Client: My target is an MD-2-related lipid-recognition domain-containing protein from Rhipicephalinae ticks: MFPQFYTGGDFKEVRVNPCTQLPCNFERGKSVGIEVDFTPEANFDRLQATFKGELTPGTWLPLPGFKKNACAKSGLECPLEAGKQYTFSKQISVLPSFPTLEIKAEVRLKAGNGTTIFCFYVPVKIV

My starting binder is this nanobody: QVQLVESGGGLVQPGGSLRLSCAASGFTSSSFAMGWFRQDPGKEREFVAALLWSSGSTAYADSVKGRFTISRDNAKNTLYLQMNNPKPEDTAVYYCARSAFNAISSLAEFYQYWGQGTQVTVSS

This is the structural model for those sequences.
């Protein structure tokens, strides 16, 4: 079962660029942009983002080099204000050394109090 | 809150036509996909067609290509499925679905919002 929006807000829209059909082709040697529009239901601070890939069922590995601090270089200004709409934005570098795989990628944003603000999967094909 | 309401289902003769409508409300952006799925009792939902709302790009299941057409009316926030030349195997409950992603998928798990369904029966 796919994860739902999560407790701290509304998940409105996910934009993956380039991508017009799922699974998204992540081309080695290039970057992919991910944007998430959301409206938190509470004030949040100390935001951490994670990006993980499911290589085989149950085996999740974090993206090497991905920076967790979402209060910087993510399109967000901390603290987040309840009821205000934000756009989370990150660029994902697809390393030339990545193997050809079809995987699920998990994108998660957490607040410092442990609340998951949003979490979703993107089906990805590394090409 | 997003709501999807299907209508237009019913009995149709093979070779005839039927148009399904899905009235959508509660969303404010155009960066999403919508689609039609169908389901026989005891089976998983089967992809029929999908449309990327912003560009109008479409995709179809092989079994309906050339016979069904998905379209939209932005002014009415309504998705359509034009079913031409239906066959008895097209008999099913048809569901309208909406994704939060700006990309088309044939997999039901990537659609977050669903209507209640409308029955289409193609008589033999």

With each chain numbered sequentially, how does it sit?

Consultant: Every structure and outcome here comes from comparing computed predictions, not from measurement. The binder's CDR3 loop makes most contacts. Its A100 and N102 form backbone hydrogen bonds with V14 in a target strand, and its I104 does likewise with target loop residues T20 and L22. Binder F101, A103, S105 and F110 gather around that leucine, while CDR1 meets target E13 and R15, and CDR2 reaches T20.

Client: What happens in the first trial, L52D with N102D?

Consultant: The pair is predicted to be very damaging. Binder L52 originally rests on target T20, while N102 touches target R15 and hydrogen-bonds to the V14 and V16 backbones. The variant has no reliable placement. Aspartate lacks asparagine's side-chain hydrogen-bond donor, which may matter, but either change could be responsible.

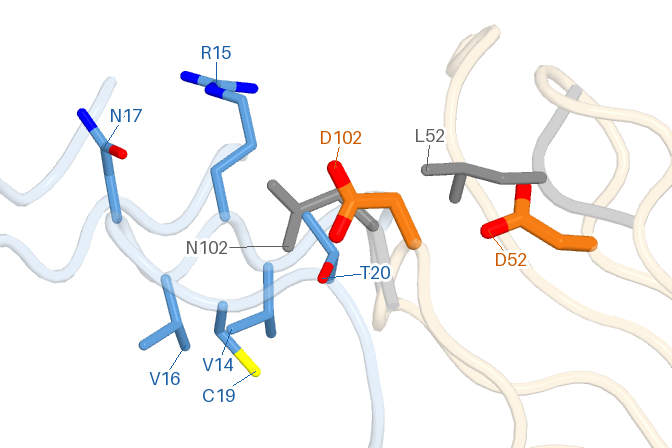
L52D and N102D near target V14, R15, V16 and T20, with old side chains gray, new ones orange and target residues blue. Dashes in these pictures mark polar contacts in a single prediction; some don't hold up in repeat predictions, and the text doesn't count them.

Client: And S105V, in CDR3?

Consultant: It underperforms the start in silico. The serine lies against target L22, and with valine the binding arrangement becomes uncertain. A hydrophobic neighbor apparently does not guarantee that a hydrophobic replacement fits.

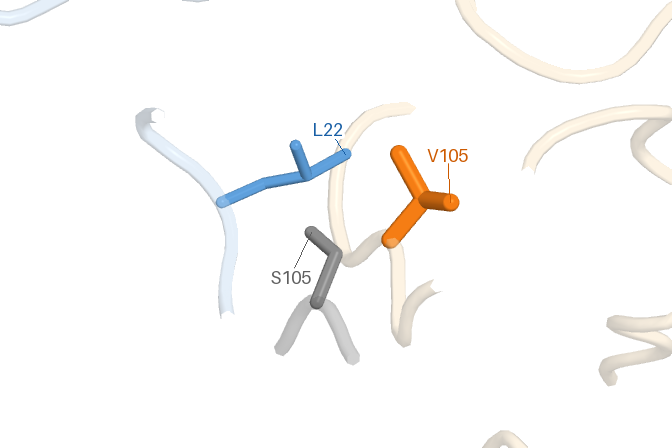
S105V beside target L22.

Client: What about A103Q, in the same loop?

Consultant: The modelled interaction gets weaker than the start's. Alanine nestles against target C19, T20, Q21 and L22. Glutamine may be too long or polar there, though its contacts cannot be assigned.

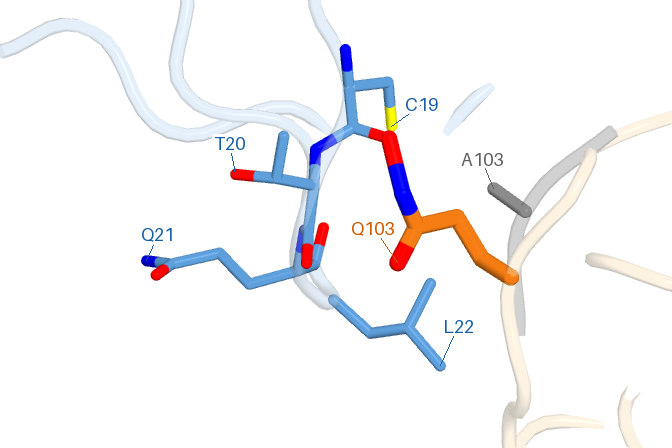
A103Q with target C19, T20, Q21 and L22.

Client: How does S105L compare with the start?

Consultant: It is far less likely to bind, by the model. No dependable arrangement replaces serine's contact with target L22. Leucine fares worse than valine, suggesting that nonpolar bulk is unwelcome here.

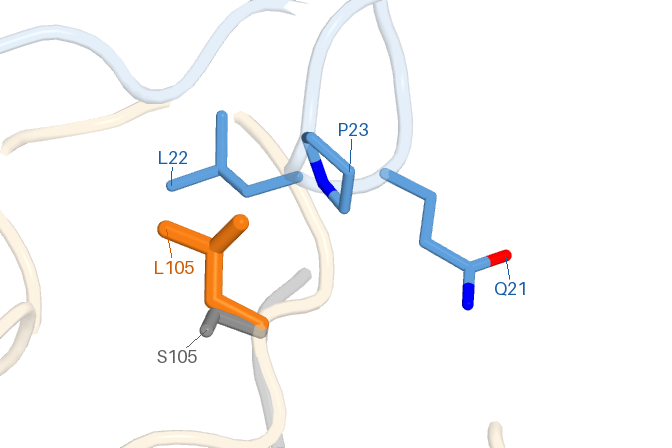
S105L laid onto the earlier design's pose, near target Q21, L22 and P23.

Client: What does S29D do in CDR1?

Consultant: It is predicted to be harmful, so the start stays ahead. Serine hydrogen-bonds to target E13. Aspartate would plausibly repel that glutamate, although the variant's position is unresolved.

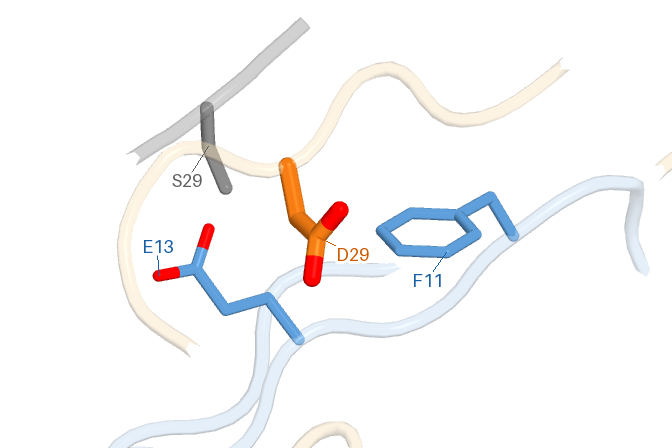
S29D near target F11 and E13.

Client: And L52G together with S105R?

Consultant: This falls far below the start in silico. Glycine removes the side chain that meets target T20, and arginine puts a long, charged group where serine meets target L22. No convincing complex emerges, and the two effects cannot be separated.

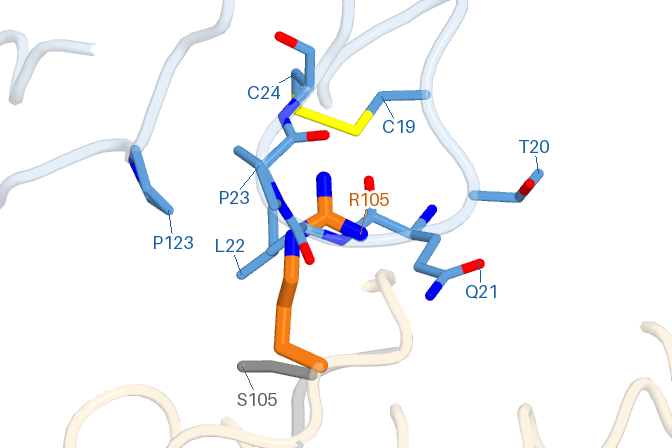
S105R overlaid on the earlier design's pose, with target residues C19 through C24 and P123.

Client: How about L52K with A103S?

Consultant: The model makes it less likely to bind than the start. Both changes put polar groups where nonpolar ones touch the target loop around T20. That may spoil the fit, but there are no trustworthy new contacts to confirm it.

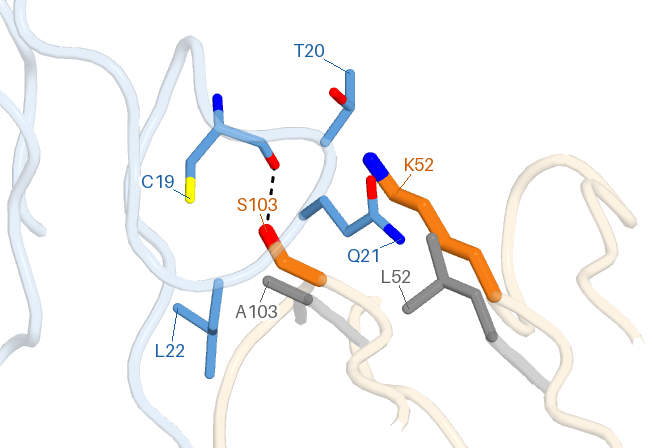
L52K and A103S by target C19, T20, Q21 and L22.

Client: What comes of A100L, in CDR3?

Consultant: It is predicted to be damaging relative to the start. Alanine touches target F11 while its backbone bonds to target V14. Leucine's shape might disturb that pairing, though the model cannot place this variant with confidence.

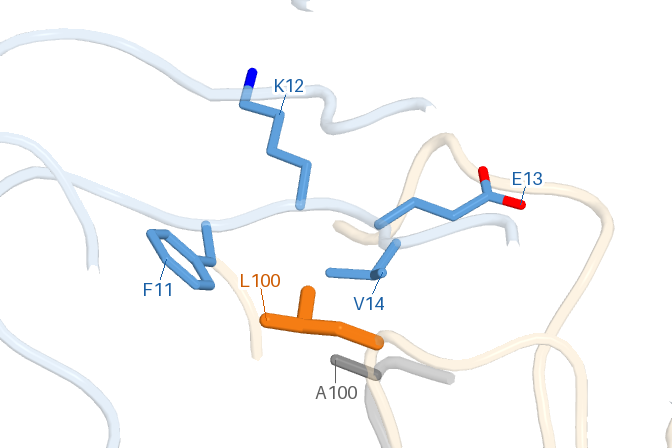
A100L alongside target F11, K12, E13 and V14.

Client: And S31N in CDR1 with F110Y in CDR3?

Consultant: The modelled interaction gets stronger, making this the best design so far. Binder N31 keeps serine's contact with target R15 and adds E13. Binder Y110 stays against target L22 and P123 but leaves F2, and binder N102 loses its R15 contact and V16 hydrogen bond. Asparagine's longer polar reach may help, but neither change is isolated. Both carry forward.

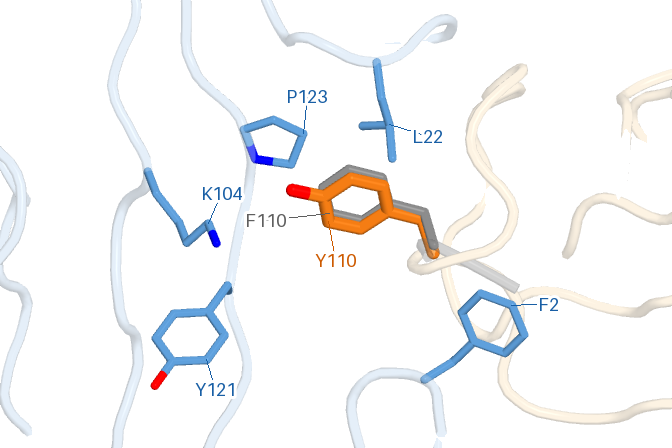
F110Y among target F2, L22, K104, Y121 and P123.

Client: On that background, what does Y113F do?

Consultant: It underperforms in silico. This CDR3 tyrosine only grazes target F11 and K12, yet without its hydroxyl the placement becomes doubtful. Those faint contacts do not explain the loss.

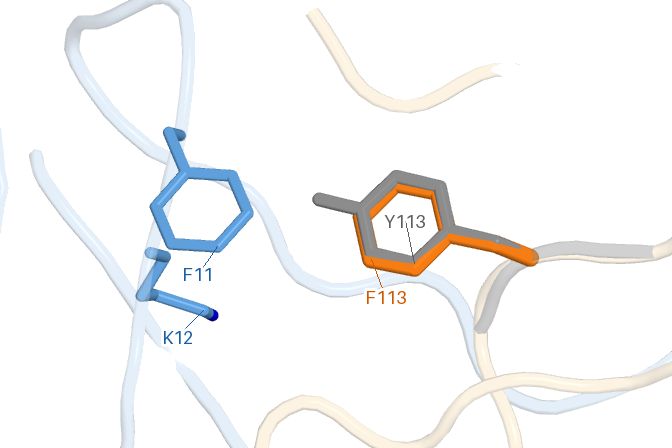
Y113F superimposed on the earlier design's pose, near target F11 and K12.

Client: What about A103G with S105N?

Consultant: They are predicted to be harmful against the best design so far. Glycine removes the methyl group facing target C19 through L22, and asparagine enlarges the side chain beside L22. Lost packing or crowding could contribute, but the new geometry is unclear.

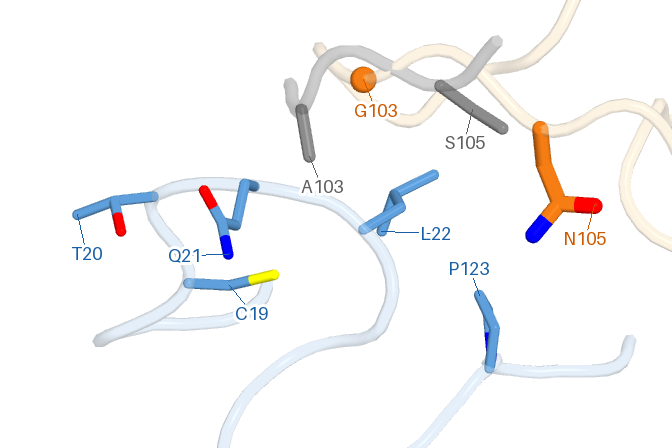
A103G and S105N with target C19 through L22 and P123.

Client: And S105G with Y110R?

Consultant: The modelled interaction gets much weaker, with no settled arrangement. Both original residues touch target L22, and the tyrosine also covers target P123. Trading its ring for a charge probably suits that nonpolar patch poorly, though glycine may share the blame.

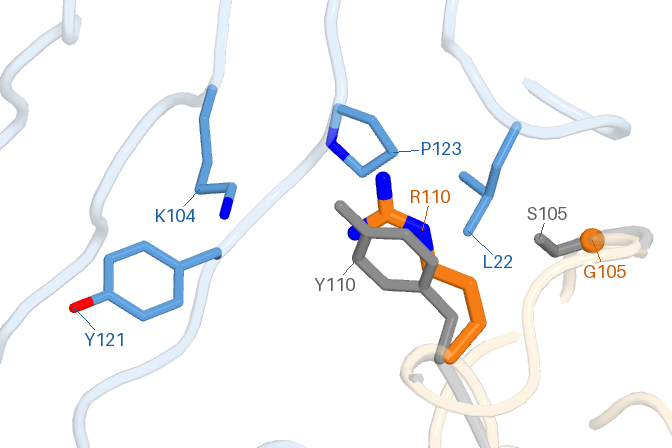
S105G and Y110R laid onto the earlier design's pose, by target L22, K104, Y121 and P123.

Client: How does R98T fare, at the base of CDR3?

Consultant: It is much less likely to bind, by the model, and cannot be reliably positioned. The arginine only brushes target K12, so direct contact does not account for this. It might instead support the loop's shape.

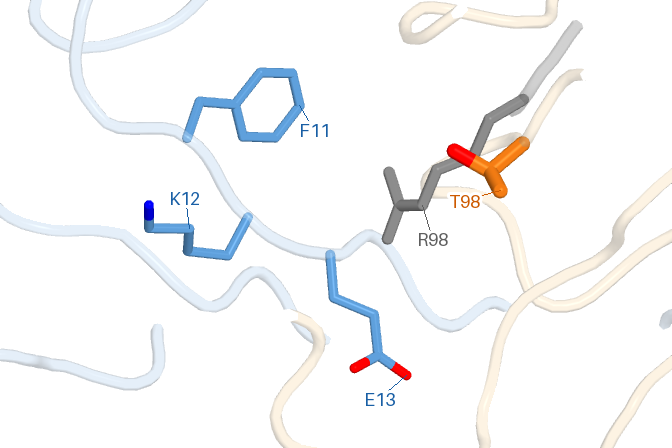
R98T near target F11, K12 and E13.

Client: What does A103V do?

Consultant: It is predicted to be highly advantageous, and joins S31N and F110Y in the best design so far. Valine retains target C19, T20 and L22 but not Q21. Binder N102 regains its R15 contact and V16 hydrogen bond and adds a bond to target N17, while binder F101 loses target L22 and V122. A compact, branched side chain may fill the space better and settle the neighboring residues.

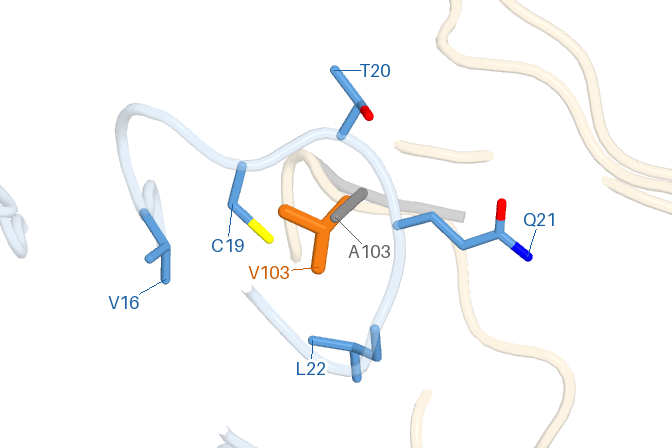
A103V against target V16, C19, T20, Q21 and L22.

Client: From there, what about S29Q with V103L?

Consultant: The pair underperforms badly in silico. Binder Q29 loses serine's hydrogen bond to target E13 and merely skims K12 and E13. Binder L103 trades target C19 for V16, keeping T20 and L22. Binder N31 also loses its hold on E13 and R15, suggesting that one or both longer side chains displace CDR1.

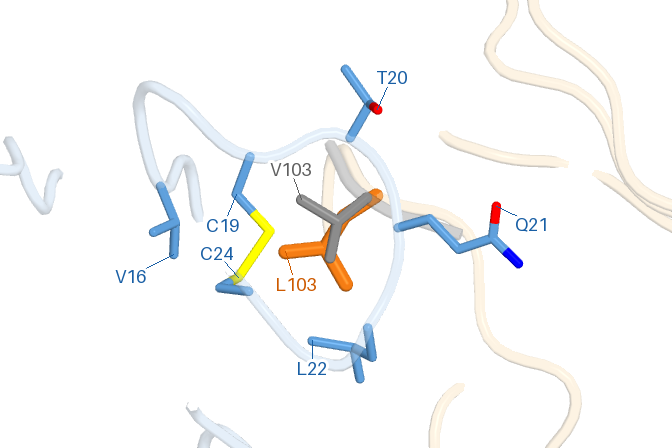
V103L among target V16, C19, T20, L22 and C24.

Client: And N31K with F101V?

Consultant: Together they are predicted to be very harmful. Binder N31 hydrogen-bonds to target E13 and touches R15, while binder F101 lies against target V14 and F120. Lysine might be repelled by R15, and valine might be too short, but the complex is too uncertain to tell.

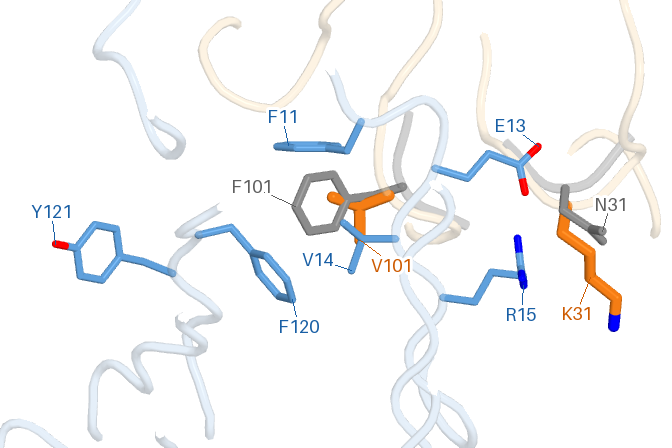
N31K and F101V near target E13, V14, R15 and F120.

Client: What happens with F101L?

Consultant: The modelled interaction gets weaker than in the best design so far. Leucine keeps target V14, loses F120 and picks up F5 and L22, while binder V103 gains target Q21. Those additions apparently do not make up for the aromatic ring on this background.

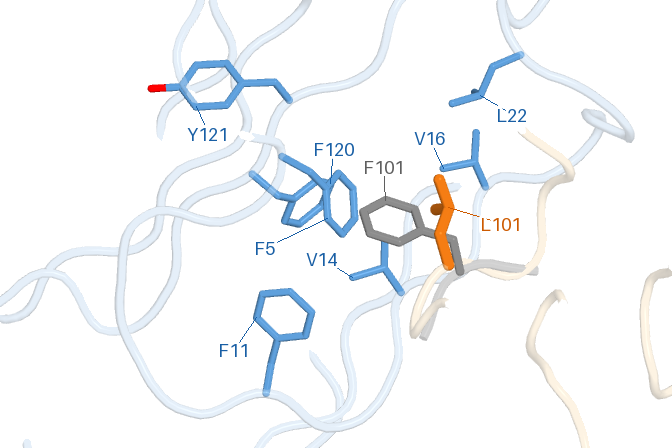
F101L with target F5, V14, L22 and F120.

Client: And A100I together with F101L?

Consultant: This outperforms the best design so far in silico, and both changes are kept. Binder I100 preserves alanine's F11 contact and V14 backbone bond, and now also presses against target K12 and V14. Binder L101 touches only V14, while V103 and Y110 regain target Q21 and F2, respectively. Since F101L alone loses ground, A100I supplies the improvement in this pairing. Isoleucine branches near the backbone and favors extended strands, which may explain why it differs from A100L, although the backgrounds differ too.

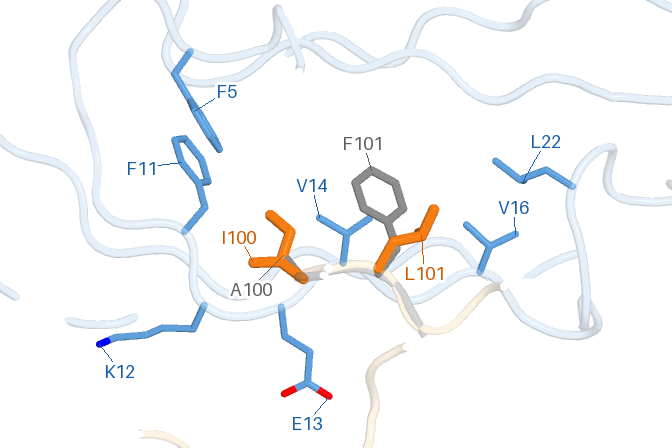
A100I and F101L beside target F11, K12, E13 and V14.

Client: Which design is best overall?

Consultant: The one carrying S31N, A100I, F101L, A103V and F110Y, which has a confidently predicted interface and is far more likely to bind than the start, by the model: QVQLVESGGGLVQPGGSLRLSCAASGFTSSNFAMGWFRQDPGKEREFVAALLWSSGSTAYADSVKGRFTISRDNAKNTLYLQMNNPKPEDTAVYYCARSILNVISSLAEYYQYWGQGTQVTVSS

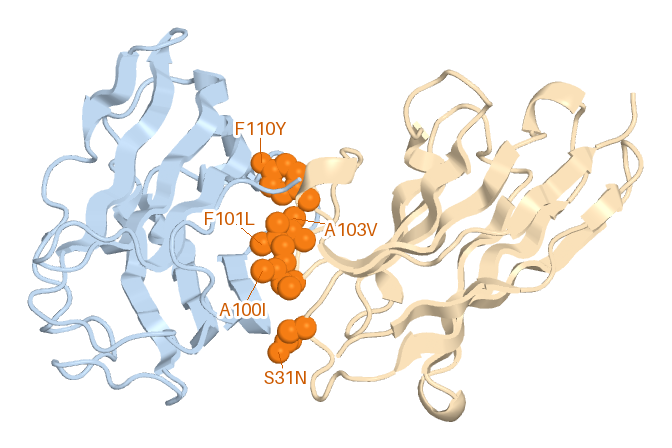
The whole final complex, with the target pale blue, the binder pale orange and side chains that differ from the start as orange spheres.

Client: So what does this target want from a binder?

Consultant: The predictions favor a CDR3 whose backbone bonds to target V14 through positions 100 and 102, and to target T20 and L22 through 104. Around those bonds they favor closely fitted hydrophobic side chains: valine at binder 103, and isoleucine at 100 alongside leucine at 101. An aromatic ring at binder 110 covers target L22 and P123. Neutral polar residues suit the rest, with binder S29 and N31 facing target E13, and binder N102 bonding to target V16 and N17.

They also favor keeping binder S105, R98 and Y113, and probably L52, which changes only in pairs. Avoid aspartate at 29, nonpolar bulk at 105 and long side chains at 103. Judge neighbors together, too, since a change predicted to hurt alone can belong to a better combination.